Designing a nanobody against a Paenibacillus phosphopantetheine-binding protein

The target is a phosphopantetheine-binding protein from Paenibacillus, or possibly one domain of it. The site spans helices and loops, with hydrophobic side chains bordered by acidic ones.

Target sequence: MSYYEVVCRLVKEELEDRIEKDYIFSGEENLVDDLQFDSIMILQLIIKLEDEFQITIEDDELEPKLFENVKILTDFVNLKKA

Starting nanobody: EVQLLESGGGEVQPGGSLRLSCAASGFALSGNMNSWYRQAPGKQREWVSVIMPGGVTLYAESVKGRFTISRDNAKNTLYLQMSSLRAEDTAVYYCTSIDYQRGPGYSYSEYWGQGTLVTVKP

Structure prediction before any mutation:
Amino acid sequence: MSYYEVVCRLVKEELEDRIEKDYIFSGEENLVDDLQFDSIMILQLIIKLEDEFQITIEDDELEPKLFENVKILTDFVNLKKA
Amino acid sequence: EVQLLESGGGEVQPGGSLRLSCAASGFALSGNMNSWYRQAPGKQREWVSVIMPGGVTLYAESVKGRFTISRDNAKNTLYLQMSSLRAEDTAVYYCTSIDYQRGPGYSYSEYWGQGTLVTVKP
């Protein structure tokens, strides 16, 4: 799977029954505004990203833009893996 | 003993303002994710806002532009400044704090206050 496909899967896992398993993100859905992420979902997503990609996300890297959509989140993962 | 204690709730007219406080004892807020939730009578509990350990803030769409979350690390206190209040903001407001450790075997502790009532009169 591409990094983008993996990021989408992890976000879908947080949404559970709120989204169809085969739903395809446009890539523009805002995690908070459109997908209704709360504090616990944000924490769990951060943990999943760190575990999945074997990266460490520092506190100062947690900018509001990071949670804007899956495209920006994937760009961040690519940067951390580089 | 770990404790979160909310205060500052009360009755207010539409368009009014209130500042909620949440004093933490037994642990430090500064390294945690700190949030406000609210629950109106007969409704499910609703996330309102979070401030991250690094200071980044996020808000539910329904309160964006009207509410401001902040944290005073020296006083170990979380705040919610509410303005332009509406009847639909009437709820019990809860302070929360999540302490977690990263790395193998992830774990976290979630702490909740008892809540403070905000009533926006018609």

All structures here are predicted, and every verdict on binding is computed from them rather than measured. Numbering runs sequentially along each chain, not by an antibody scheme, and residues belong to the nanobody unless marked as the target's. Each design is compared with the working design, initially the starting nanobody, and its substitutions carry forward only if it comes out ahead.

What does R102G+Y106L do? In CDR3, R102 forms salt bridges with target E50 and D59 and a hydrogen bond to the backbone of target I57, while Y106 rests on target I47.

Result: Predicted binding is weaker. G102 makes no lasting contact, L106 only grazes target I47, and M33 in CDR1 loses target I42. Removing a positive charge from an acidic patch is a likely cause.

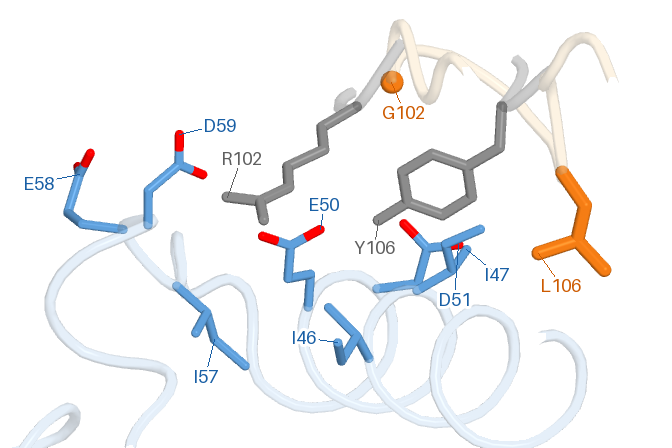
R102G+Y106L, with old side chains in gray, new in orange, and target residues including I47, E50 and D59 in blue. In every panel, a dashed line is a polar contact in that particular model; the text counts only contacts that most of the models share.

How does S35M+V50I+G54N+R102S fare? S35 hydrogen-bonds to target S39, V50 lies against that same serine, G54 brushes target D59, and R102 holds its salt bridges.

Result: It comes out far behind in the prediction, with no reliable placement on the target. Crowding around target S39 and loss of the arginine may both contribute.

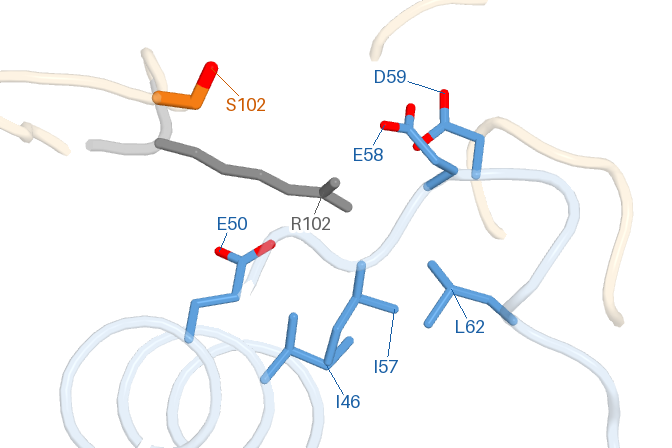
R102S laid onto the working design's pose, near target E50, I57 and D59.

What follows from M52Y+G54N+Y100V+R102N? M52 lightly touches target I42, I46 and L62, and Y100 meets target L43. G54 and R102 face the acidic patch around target D59.

Result: Predicted binding is much weaker. The pose is too uncertain for contacts to explain why, though asparagine cannot replace the arginine's charge.

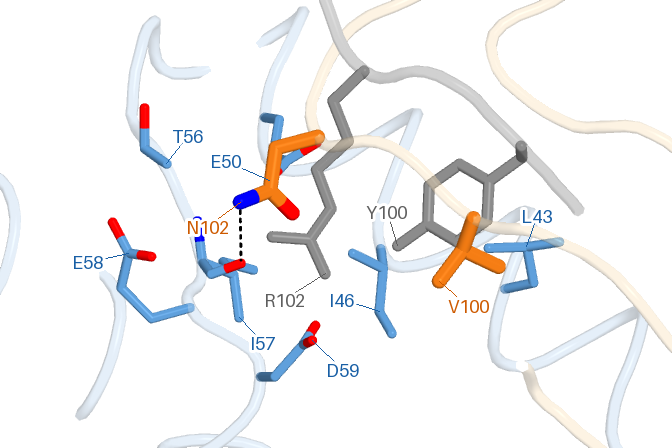
R102N and Y100V beside target L43, E50 and D59.

How does M33Y+Y100F+Y106K+Y108I compare? M33 sits against target S39, I42 and L43. Y100 and Y108 also touch target L43, and Y106 touches target I47.

Result: The set is predicted to be harmful. K106 gains salt bridges to target E50 and D51, and F100 and I108 add hydrophobic contacts, but Y33 keeps only target L43. A rigid ring may fit position 33 less well than flexible methionine.

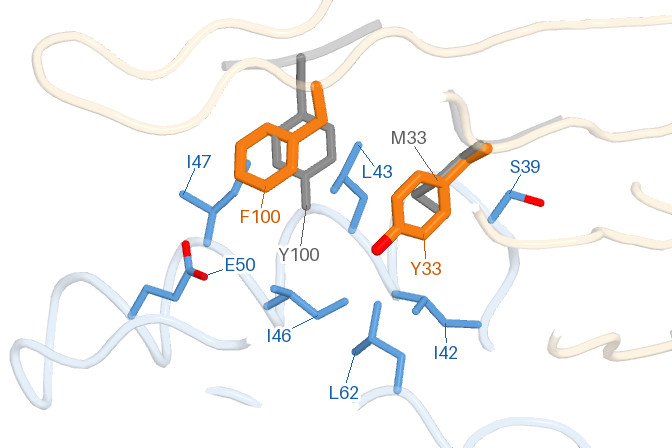
M33Y and Y100F with target S39, I42, L43 and I47.

What happens with S35D+V50Y+Y100V+Y108S? S35 and V50 meet target S39, and both tyrosines lean on target L43.

Result: The design falls far behind in the prediction and has no dependable pose. A charge and a large ring may be hard to fit around target S39, while the smaller replacements could leave target L43 exposed.

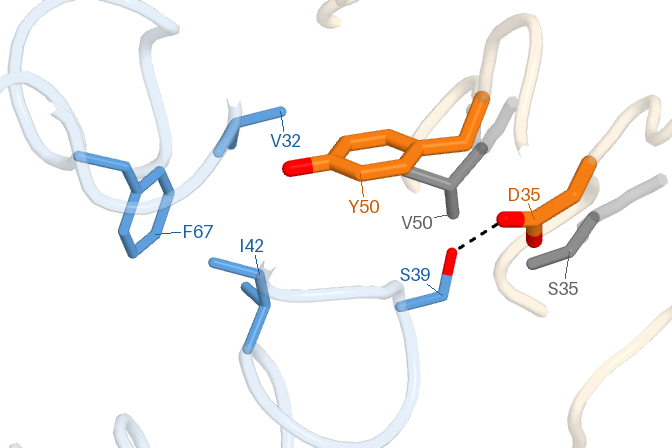
V50Y and S35D near target V32, S39, I42 and F67.

Where does L58Y+R102L+Y106K+Y108I land? L58 in CDR2 contacts target P64 and F67, R102 pairs with the acidic patch, and Y106 and Y108 cover target I47 and L43.

Result: It comes out behind in the prediction. Y58 adds target V32, I42 and a hydrogen bond to the target E63 backbone, and K106 pairs with target D51. However, L102 trades its polar links for contact with target I46, I108 makes only glancing contact, and M33 loses target I42. The lost salt bridges plausibly outweigh the gains.

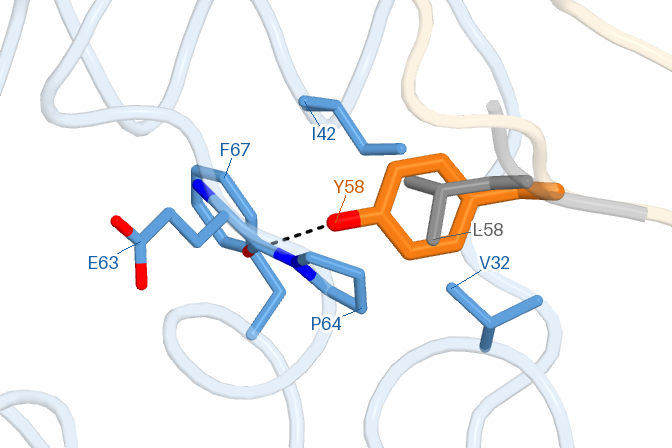
L58Y among target V32, I42, E63, P64 and F67.

What is the effect of D99E+Y106A+S109T+E110Q? D99 and S109 have no stable target contact, Y106 lies on target I47, and E110 skims target I40.

Result: These substitutions are predicted to be harmless, with no clear gain. E99 and T109 stay off the target, A106 and Q110 touch it lightly, and Y100 gains a hydrogen bond to target E50. The ring at 106 appears dispensable.

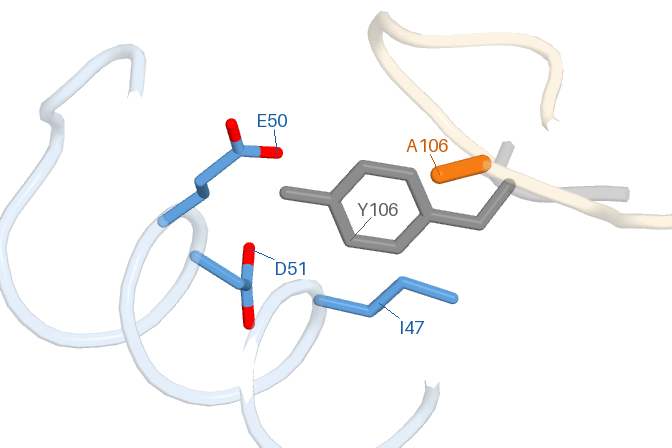
Y106A beside target I47, E50 and D51.

What does V56I+Y100R change? V56 in CDR2 rests against target L62, E63 and P64, and Y100 against target L43.

Result: Predicted binding is about the same. I56 loses target L62. R100 keeps target L43 and links to target E50, D59 and the I57 backbone, while R102 exchanges target E50 for E58. The two arginines may largely be sharing one job.

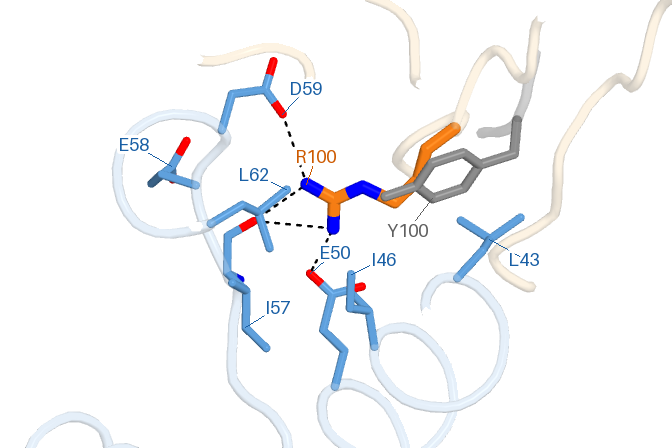
Y100R with target L43, E50, I57 and D59.

How about G31K+M33L+Y106A+S109T? G31 and S109 lack steady contacts, M33 meets target S39, I42 and L43, and Y106 meets target I47.

Result: The design comes out roughly level in the prediction. L33 keeps only target L43, A106 still contacts target I47, and K31 and T109 stay free. M52 gains target F67 and Y108 hydrogen-bonds to target Q44, perhaps offsetting the reduced contact at 33.

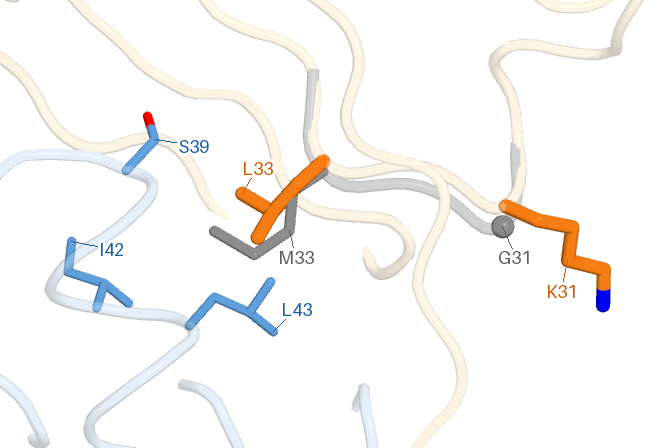
M33L and G31K, shown with target S39, I42 and L43.

What comes of S35G+R102K+Y106I+Y108F? S35 bonds to target S39, R102 to the acidic patch, and the tyrosines touch target I47 and L43.

Result: Binding is predicted to be weaker. K102 reproduces the arginine's polar links, and I106 and F108 maintain hydrophobic contact. G35 loses its hydrogen bond and M33 loses target I42, making the missing serine hydroxyl a reasonable suspect.

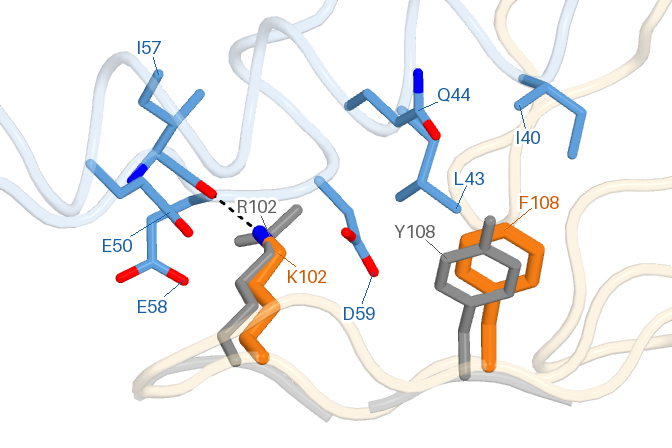
R102K and Y108F with target I40, L43, E50 and D59.

How does S35G+Y59K+Y108I+E110S turn out? S35 and Y108 engage target S39 and L43, Y59 brushes target V32 and D33, and E110 grazes target I40.

Result: The combination is predicted to be very harmful, and no trustworthy pose emerges. The serine hydroxyl is again absent, though its effect cannot be separated from the rest.

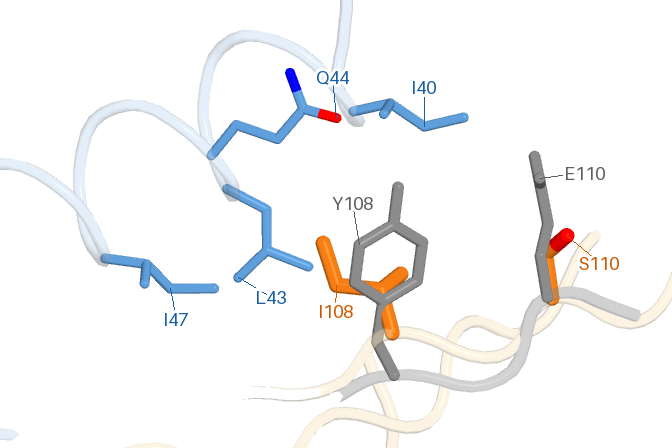
Y108I and E110S near target I40, L43, Q44 and I47.

What does L58I+Y100I+R102Y+Y106I do? L58 lies on target P64 and F67, Y100 and Y106 on target L43 and I47, and R102 bridges target E50 and D59.

Result: Predicted binding is far weaker, and the nanobody's position is uncertain. Lost charge pairing may combine with a poorer fit of the isoleucines, which branch close to the backbone.

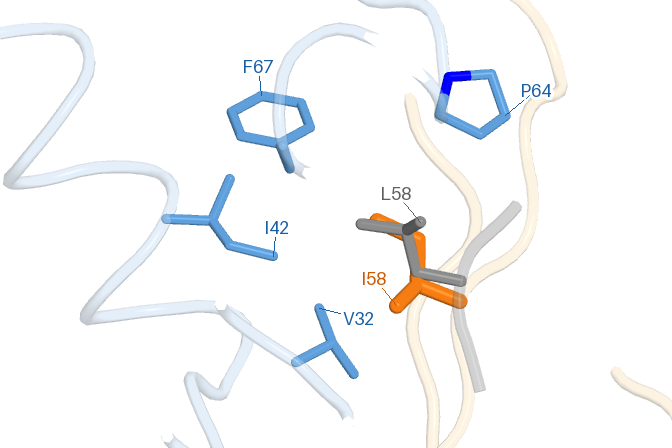
L58I with target V32, I42, P64 and F67.

How does L58V+Y100S compare? L58 reaches target P64 and F67, and Y100 covers target L43.

Result: The pair comes out behind in the prediction. V58 contacts target V32 in place of its former partners, while S100 still touches target L43. Both shorter side chains probably bury less hydrophobic surface.

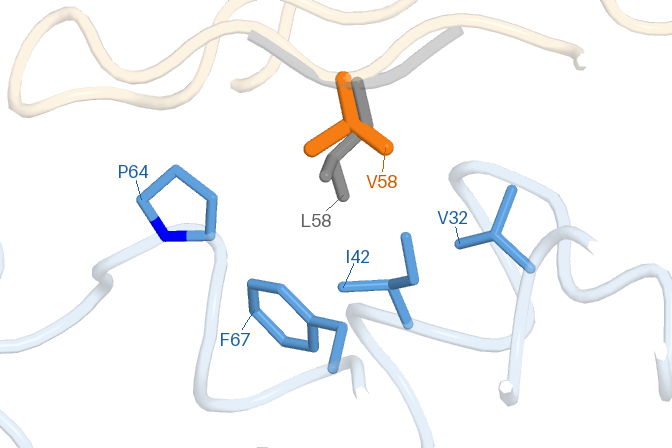
L58V beside target V32, I42, P64 and F67.

What happens with S35Y+L58M? S35 hydrogen-bonds to target S39, and L58 sits against target P64 and F67.

Result: Predicted binding drops sharply, with no settled pose to inspect. Tyrosine may be too large for the serine's place, although L58M could also contribute.

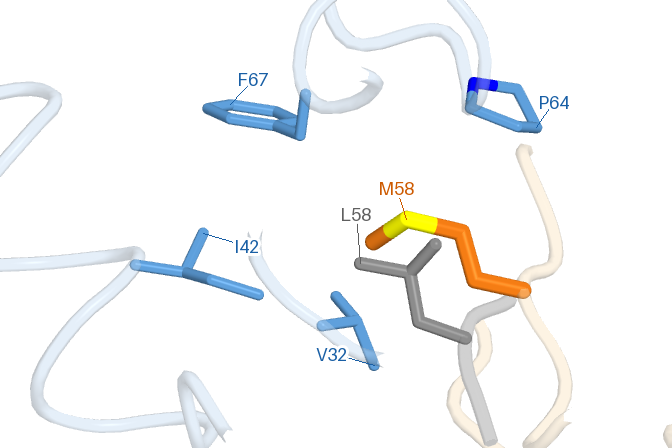
L58M near target V32, I42, P64 and F67.

Where does M33H+P53Y land? M33 contacts target S39, I42 and L43, while P53 just reaches target D59.

Result: It comes out far behind in the prediction. H33 bonds to the backbone of target S39, Y37 also bonds to that serine, and Y53 meets target D59 and L62. Yet W47 loses its hydrogen bond to target S39, R102 its bridge to target D59, and Y108 its contact with target L43. The new contacts seem to displace a better arrangement.

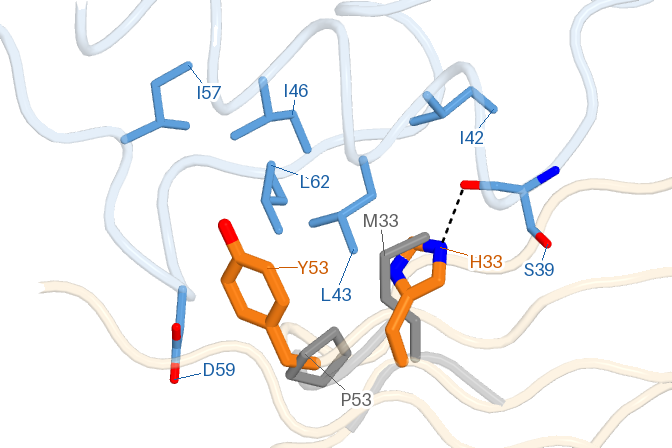
M33H+P53Y with target S39, L43, D59 and L62.

What is the effect of V56M+Y106A? V56 touches target L62, E63 and P64, and Y106 touches target I47.

Result: The pair comes out far ahead in the prediction and becomes the working design. M56 keeps valine's partners and adds target F67, while A106 retains target I47. L58 gains target I42 and E61 gains target D33, though M33 loses target I42 and Y108 loses target L43. Since Y106A also appears in designs that come out level, methionine's longer reach is the likelier cause.

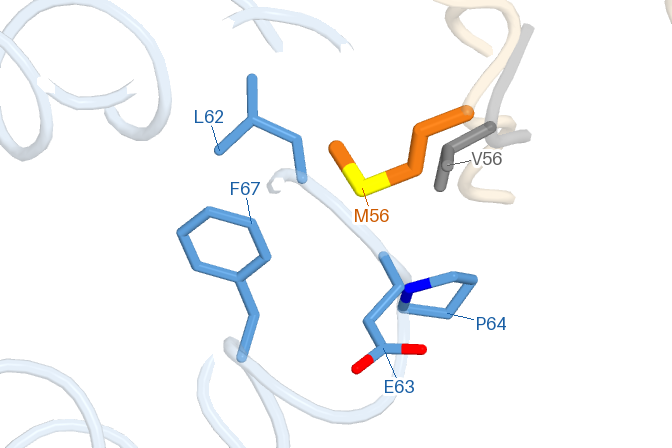
V56M among target L62, E63, P64 and F67.

How does M56Y+I98W+G103N+E110F fare? M56 spans target L62, E63, P64 and F67, and I98 rests on target I40. G103 and E110 skim target D51 and I40, respectively.

Result: Predicted binding is much weaker. W98 adds target L43, but Y56 misses target F67, N103 and F110 make no lasting contact, and R102 loses its bridge to target E50. The bulky rings may shift the interface, with no single substitution clearly responsible.

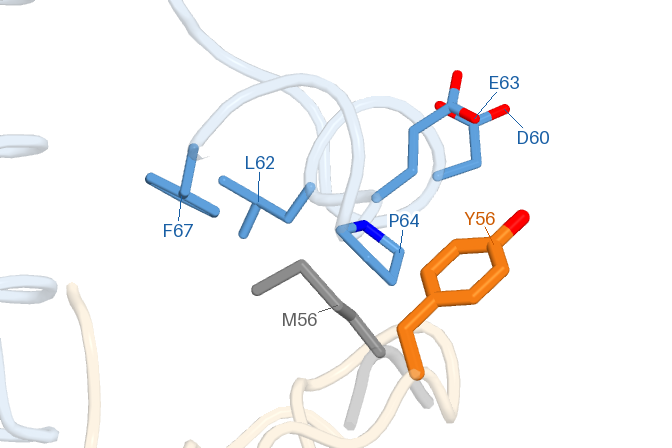
M56Y beside target L62, E63, P64 and F67.

What follows from G31K+M52F+I98T+E110Q? G31 has no stable contact, and M52 grazes target I46 and L62. I98 lies against target I40, which E110 only brushes.

Result: The set is predicted to be helpful and joins the working design. F52 settles against target I42, I46 and L62. Q110 closes on target I40 as T98 eases away, and K31 remains free. Better filling of the hydrophobic patch by phenylalanine is a plausible reason, though M52F is not tested alone.

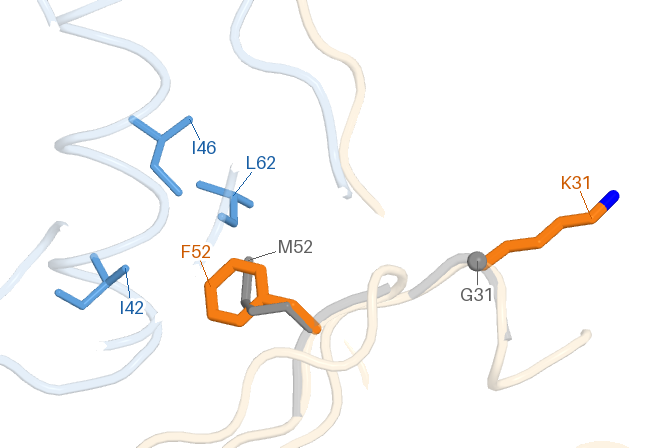
M52F and G31K, shown with target I42, I46 and L62.

The best design overall carries G31K+M52F+V56M+I98T+Y106A+E110Q. Its interface is confidently modelled, and its predicted binding is far stronger than the starting nanobody's.

Final sequence: EVQLLESGGGEVQPGGSLRLSCAASGFALSKNMNSWYRQAPGKQREWVSVIFPGGMTLYAESVKGRFTISRDNAKNTLYLQMSSLRAEDTAVYYCTSTDYQRGPGASYSQYWGQGTLVTVKP

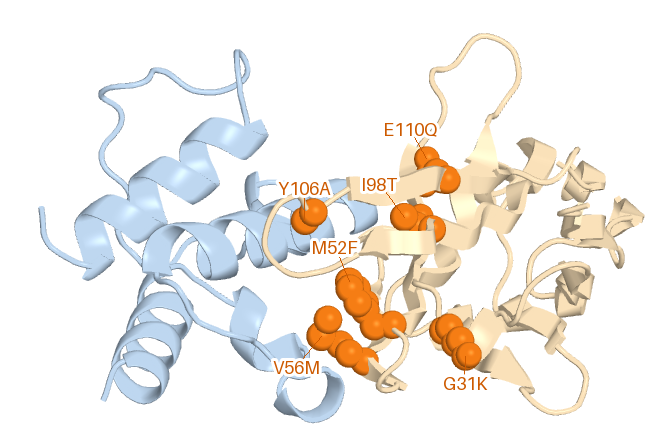
The whole final complex, with the target pale blue, the nanobody pale orange and side chains that differ from the start as orange spheres.

Against this target, the predictions favor a hydrophobic CDR2: phenylalanine at 52 for target I42, I46 and L62, flexible methionine at 56 reaching target F67, and leucine at 58 on target P64. They also favor two polar anchors. Small S35 and framework W47 hydrogen-bond to target S39, flanked by M33 and V50, while positive R102 pairs with target E50 and D59. K64 adds a salt bridge to target D33, Y100 and Y108 cover target L43, and alanine suffices at 106.

Because the substitutions come in groups, advice on single positions is inference. The predictions favor keeping S35, L58 and the charge at 102, and avoiding rings at 33, 50 and 56. Extra contacts elsewhere seldom appear to repay the loss of an anchor.